# A nanobody against the AbiEi antitoxin

The starting design is a 122-residue nanobody set against AbiEi, a bacterial transcriptional regulator and the antitoxin of a type IV toxin–antitoxin system. None of these binders has been made or assayed: the structures and binding effects are all predictions.

Target sequence: MSHLAENIMSVAQALPEGGMLSPKEFLHLGSRAEINKTLSRLAQEGKLLRVSHGAYVRPHQGRFGVRPPSTESVLQGIEASCGETVVAHGAAEANALGLTTQVPIQEVFLTSGASRTLHFGSRCVALKHGSRWQLLLGKRPAGQVIRALAWLGPEAASAALKELHSRLPEAEWEAVCGARAALPSWMAKVVSEAMAHD

Starting nanobody: EVQLVESGGGLVQPGGSLRLSCAASGFTFSKYYMSWVRQAPGKGLEWIGEIDPGGKTYYNPSLKSLVTISRDNSKNTLYLQMNSLRAEDTATYYCTAEPLLYLLLLGPKDYWGQGTTVTVSS

Predicted complex (target, then binder):
Amino acid sequence: MSHLAENIMSVAQALPEGGMLSPKEFLHLGSRAEINKTLSRLAQEGKLLRVSHGAYVRPHQGRFGVRPPSTESVLQGIEASCGETVVAHGAAEANALGLTTQVPIQEVFLTSGASRTLHFGSRCVALKHGSRWQLLLGKRPAGQVIRALAWLGPEAASAALKELHSRLPEAEWEAVCGARAALPSWMAKVVSEAMAHD
Amino acid sequence: EVQLVESGGGLVQPGGSLRLSCAASGFTFSKYYMSWVRQAPGKGLEWIGEIDPGGKTYYNPSLKSLVTISRDNSKNTLYLQMNSLRAEDTATYYCTAEPLLYLLLLGPKDYWGQGTTVTVSS
């Protein structure tokens, strides 16, 4: 293994599962062309996985031995390495909250970064650029509610929110209410109407 | 409760072929990534490959030419076809399951079968 490849693998081994590598991290060790060639070769050898253009992860070393990292770990790695916020798509949130029996056909997540598709192992995960208001409350239950309501749409959201209010912790309900100024007008109206019941 | 039950193991001669099955119950099979893992006597676990709900596969590069993973969602069954078997393929073979929308589940949710033993010997 070349000195460059040894350094790349040393950095990779220090990362948690799903931790991301890019050519830019190694520019002190060689030319961009040499670094790209080495990363590509390590991926061909199965020592790294290329998940998208210019992005690599290491295979997971765990109780199963060596395997592709989990979807959760890759998304956490993107958040840590790229400074992106990543949350579930509204369809998945609506399903998780019991508001629909529909199961999403594709794994789709919203990101503060650019839209792109990730490939690792058998998995194909879409990251779609989300609006600020969809990401505002992150992964907390209040954020899940907002994204679920957006997916359900104006006609279904009012009844769904009324049902969810009885199941939400008070702090999460307050967070939904406090986000109104950032929401689309129709959604802010739905939330305000739900607040007025008392 | 979740059950994963492997079958089809046994004694096979070198160069032979064997097909393992994993019958699943207690969960919605079509929403799960399925995988095969093996453990040779006295060795660690070795991941063989995975298959997504739609049938797309990914294999351990060192085993890619020797194995084929398939699934039948209508029968809740996962399969492992192994060809050109050698003594080093002697192991206990396990199926595992991981849910499609991992973030919808609280905590780790991987399920394991009991395993089926394959012995490759003259």

Numbering runs sequentially along each chain, without an antibody scheme. CDR2 lies against the target's G121 and S122, while binder E50 and E98 form salt bridges with the adjacent target R123. CDR1 reaches target V103 and, together with CDR3, target E107. The framework also takes part, with L45, W47 and W112 gathered around the target's F64.

## Around the target's P68, F64 and V103

The first trial is Y58→N, in CDR2, where the tyrosine rests against the target's P68, G121 and S122. The variant is predicted to lose much of its affinity. It has no reliable bound pose, so there are no new contacts to read. Asparagine is probably too small to replace a ring that spans two target loops.

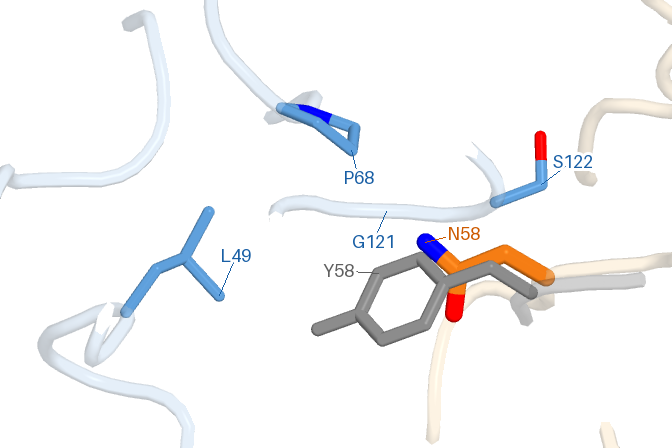
Y58→N near target L49, P68, G121 and S122, with the old side chain gray, the new one orange and target residues blue. Each close-up shows one of several predicted models, with close polar atoms joined by dashes; the text counts only contacts that most of the models share.

D110→L replaces a CDR3 aspartate that has no lasting contact with the target. The edit leaves predicted affinity about where it was, and the starting design stays the running best. Leucine finds no steady partner either, which may explain the indifference, although binder K31 loses its contact with target V103.

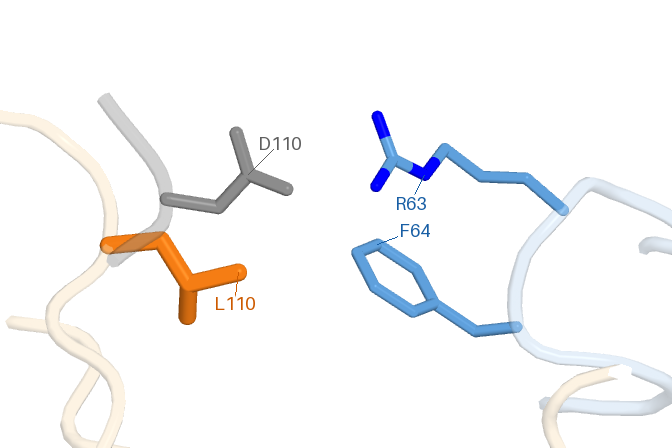
D110→L, shown with target R63 and F64.

K31→L changes that CDR1 lysine, which in the starting design leans on target V103. Binding rises in the model, and this becomes the running best. Leucine keeps the contact, and new packing appears elsewhere: binder Y33 against target E107, and binder L101 against target T71 and L75. A nonpolar side chain plausibly suits the valine better and lets the neighbouring loops settle.

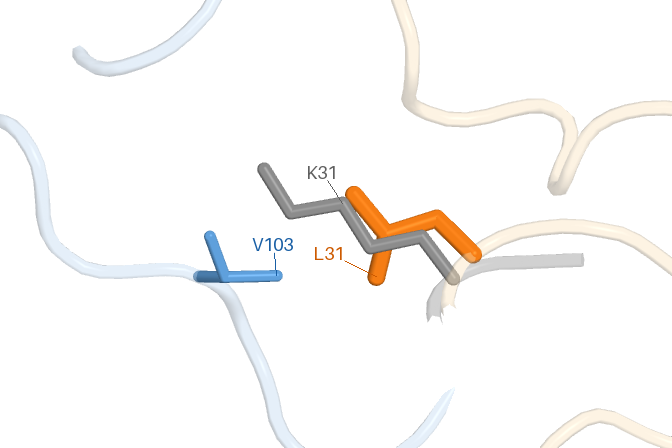
K31→L beside target V103.

Y58→D puts a carboxylate in place of the ring lying across target P68, G121 and S122. Predicted binding suffers badly, so the tyrosine stays. Again the nanobody cannot be placed with confidence. Since a neutral and a charged replacement fare alike, the missing ring is a likelier cause than the added charge.

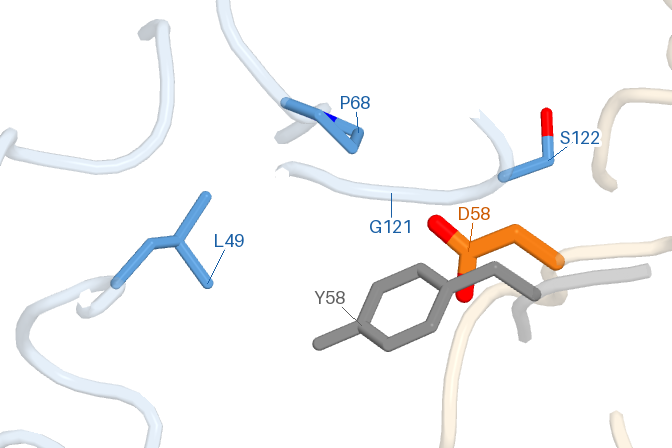
Y58→D, with target L49, P68, G121 and S122.

## Facing the target's S122, R123 and E107

D52→N turns a CDR2 aspartate that sits against target S122 into its amide. The prediction is an improvement on the running best, and the edit is carried forward. Asparagine keeps the packing and adds a hydrogen bond to the serine's backbone. The likely advantage is that an amide can donate a hydrogen bond, which a carboxylate cannot, with almost no change in shape.

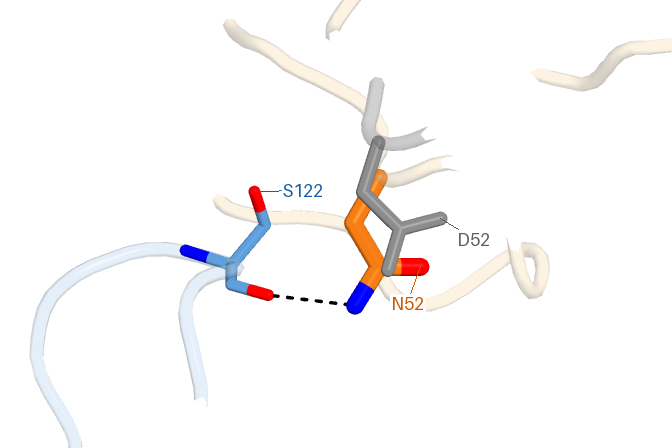
D52→N next to target S122.

Y33→D removes a CDR1 tyrosine that hydrogen-bonds to target E107 and lies against both it and target R123. This variant is expected to bind far more weakly and is set aside. Aspartate makes a salt bridge with the arginine but loses all contact with the glutamate. Apparently the new charge pair cannot repay the lost packing and hydrogen bond.

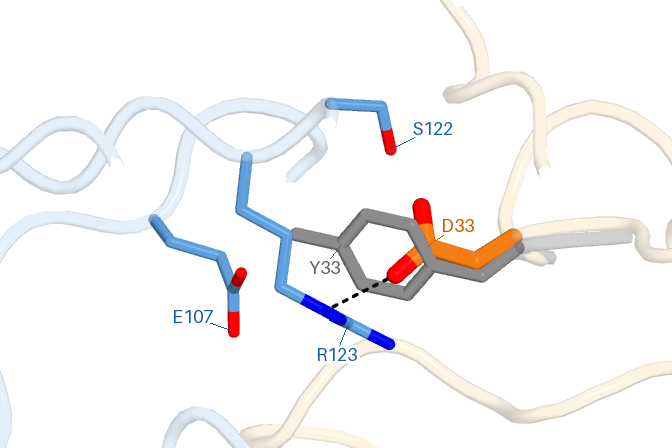
Y33→D among target E107, S122 and R123.

N52→Q lengthens the amide that touches target S122 and bonds to its backbone. The edit severely compromises predicted affinity, so asparagine remains. Glutamine makes the same kinds of contact, which leaves the drop unexplained. Perhaps its extra methylene can be housed only by straining the side chain or shifting the loop.

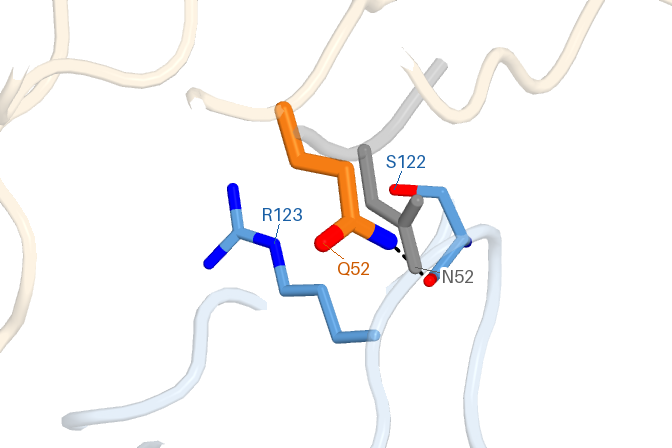
N52→Q, with target S122 and R123.

L100→D alters a CDR3 leucine nestled against target E107. Modelled binding drops, and the leucine is retained. The aspartate brings its negative charge close to the glutamate's, so repulsion is the natural reading. Leucine can lie along the same side chain without that cost.

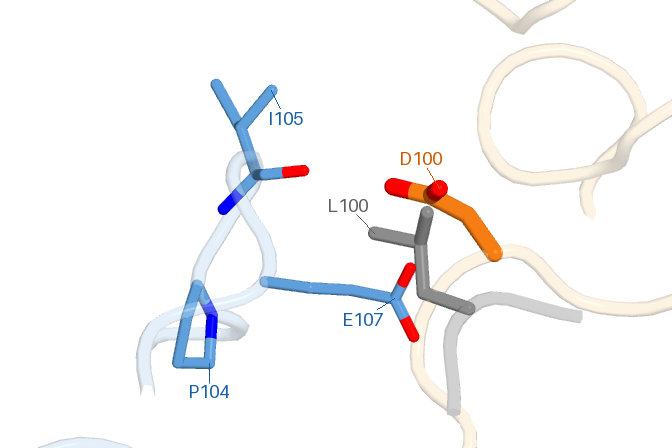
L100→D near target P104, I105 and E107.

## CDR1 and the far end of CDR3

L31→M exchanges the leucine on target V103 for a longer, more flexible side chain. Computed binding is essentially unaffected, and leucine stays. Methionine rests on the same valine, consistent with a position that prefers nonpolar character without demanding one exact shape.

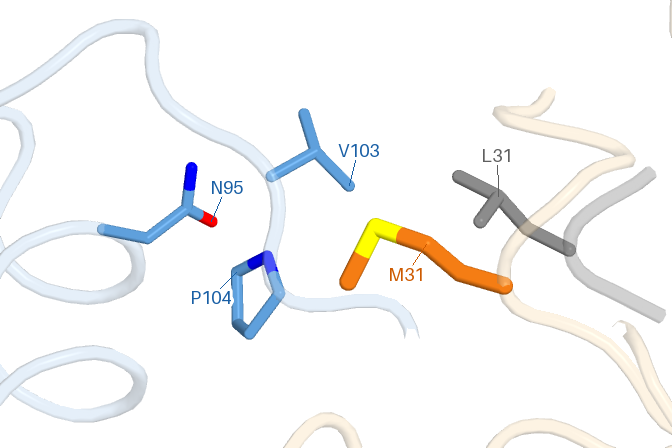
L31→M, with target N95, V103 and P104.

L106→Q makes a polar residue of the CDR3 leucine that contacts A96, in a target helix. The result is a predicted gain over the running best, and glutamine is kept. In this structure it only grazes the alanine, so the contacts offer little explanation. The position may be exposed enough to solvent to favor an amide.

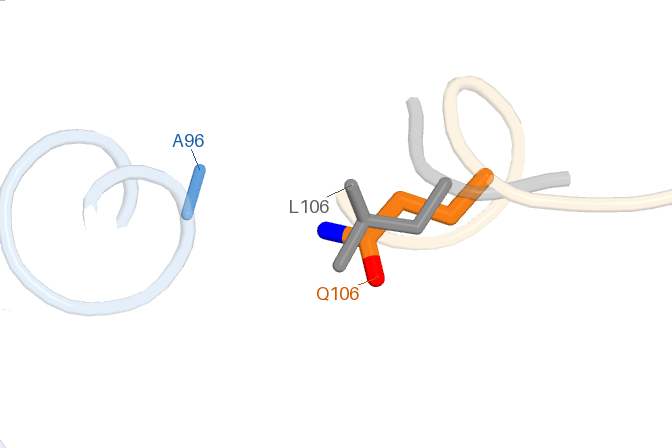
L106→Q beside target A96.

P108→A replaces a CDR3 proline that makes no consistent contact with the target. The variant is predicted to gain affinity and becomes the running best. Alanine has no steady contact either, so the effect is presumably indirect. Releasing proline's restraint on the backbone could help the loop adopt its bound shape.

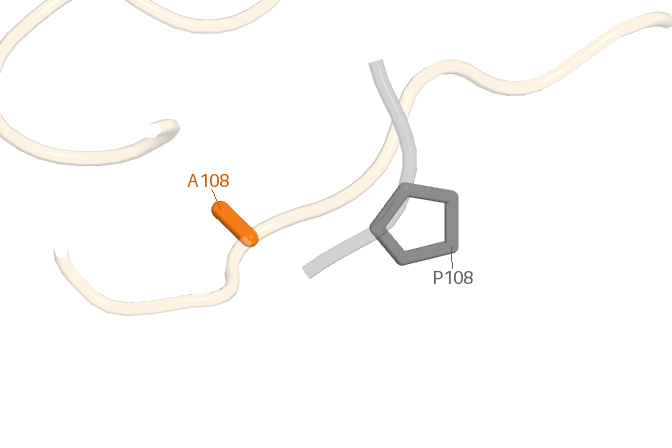
P108→A, with the old binder laid onto the new pose and no target residue near enough to draw.

## The base of CDR2 and the tyrosines of CDR1 and CDR3

E50→T shortens a glutamate that sits against target S122, hydrogen-bonds to its side chain and backbone, and pairs with target R123. The edit weakens predicted affinity and is not kept. Threonine merely brushes the serine, and it probably lacks both the reach and the charge to sustain that network.

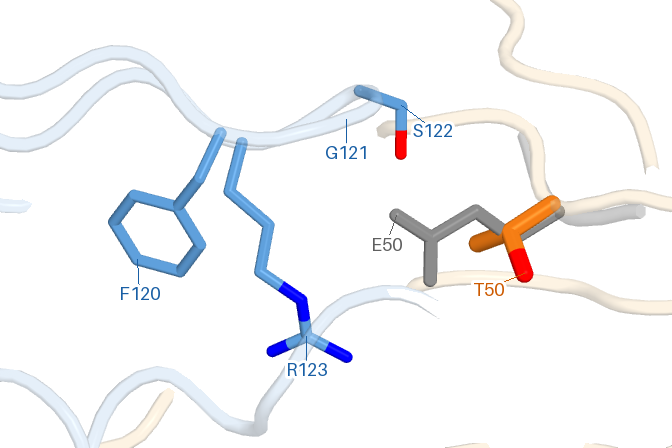
E50→T facing target F120, G121, S122 and R123.

Y102→W enlarges a CDR3 ring that touches target A92 and P104 and hydrogen-bonds to that proline's backbone. Binding holds steady in the model, so tyrosine stays. Tryptophan preserves these interactions and also reaches target N95 and V103. The extra surface seems to add little here.

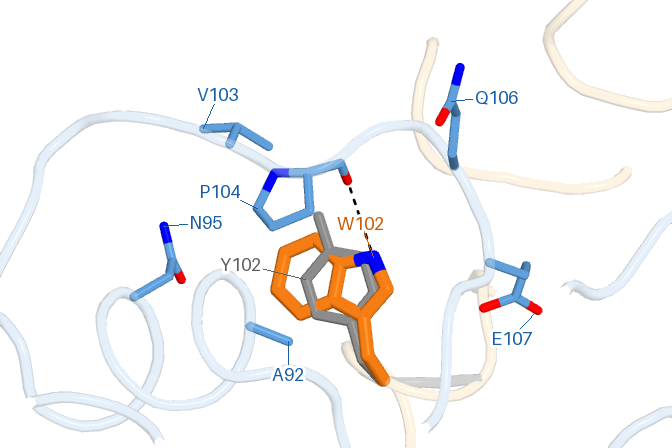
Y102→W among the target's A92, N95, V103, P104, Q106 and E107.

I51→T changes a CDR2 isoleucine that has only glancing contact with target S122. The prediction shows no real change from the running best, which keeps isoleucine. Threonine is just as marginal a neighbour to the serine, suggesting that neither side chain does much at the interface.

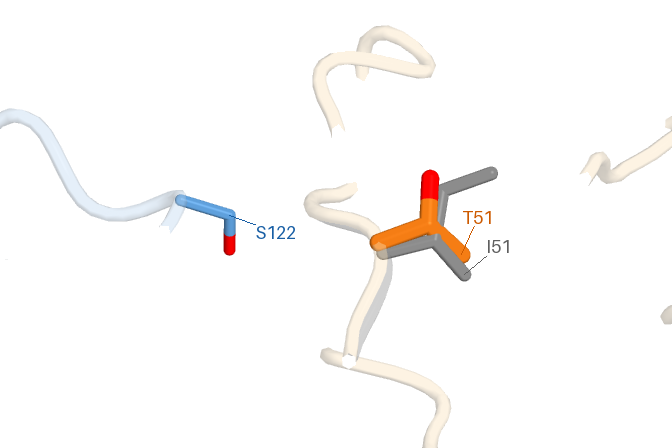
I51→T near target S122.

Y33→N puts a neutral amide in place of the tyrosine that bonds to target E107 and lies against it and target R123. Predicted binding suffers, and the edit is dropped. Asparagine still touches the arginine but, like aspartate, leaves the glutamate unattended. Both results suggest that this position needs tyrosine's size and reach to engage the two residues together.

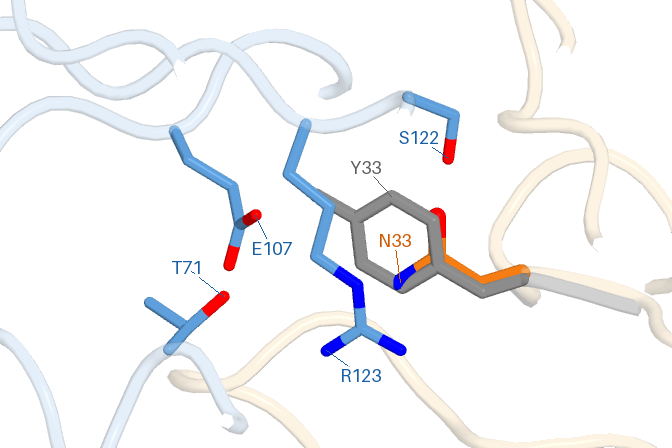
Y33→N, with target T71, E107, S122 and R123.

Y102→N takes away the ring that meets target A92 and P104, at a position that also bonds to the proline's backbone. The variant is expected to roughly match the running best in affinity and is not adopted. Asparagine keeps the alanine contact, gives up the proline and its hydrogen bond, and picks up target F109. With both a larger and a smaller residue tolerated, the proline contact looks dispensable, or at least replaceable.

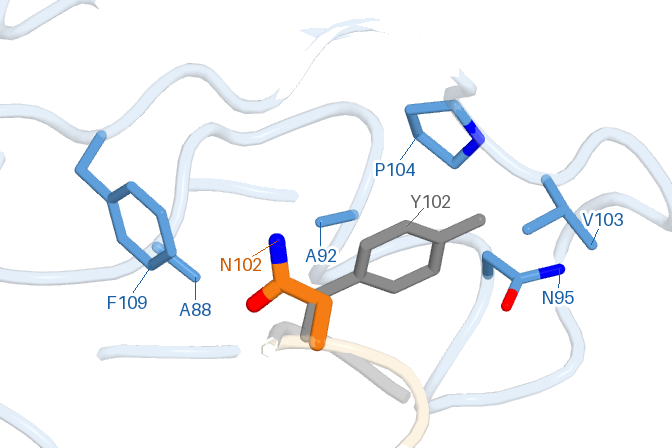
Y102→N among target A88, A92, N95, V103, P104 and F109.

## The interface as a whole

The best design overall carries K31→L, D52→N, L106→Q and P108→A. It is predicted to bind far better than the start, and its interface is modelled with confidence.

Final nanobody: EVQLVESGGGLVQPGGSLRLSCAASGFTFSLYYMSWVRQAPGKGLEWIGEINPGGKTYYNPSLKSLVTISRDNSKNTLYLQMNSLRAEDTATYYCTAEPLLYLLLQGAKDYWGQGTTVTVSS

In this complex, binder L31 and L100 also touch target I105. Binder L101 lies against target T71, E72 and F109, and its backbone hydrogen-bonds to target E107. Binder Q106 now rests on target A96 and hydrogen-bonds to target N95, a bond not seen when the glutamine first goes in.

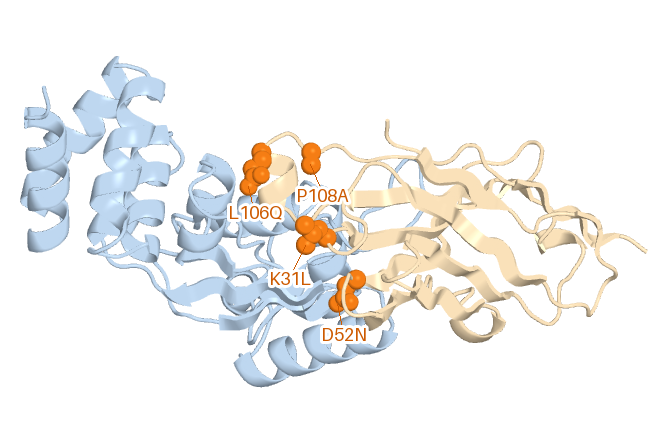
The final complex, with the target pale blue, the binder pale orange and side chains that differ from the start as orange spheres.

The predictions favor a binder that holds the target's G121–R123 stretch and E107 together. That means tyrosine at binder position 58 to span target P68, G121 and S122, and tyrosine at 33 to bridge target E107 and R123. Glutamate at binder position 50 supplies hydrogen bonds and a salt bridge, and asparagine at 52 bonds to the backbone of target S122. The framework contacts around target F64 and the salt bridge from binder E98 are present at both start and finish, though no trial probes them.

Elsewhere on the binder, the predictions favor leucine or methionine at 31, leucine at 100, glutamine at 106 and alanine over proline at 108, while 51, 102 and 110 tolerate the replacements tried. They argue against small polar residues at 33 or 58, a short neutral side chain at 50, a longer amide at 52, and a negative charge at 100 beside the target's E107.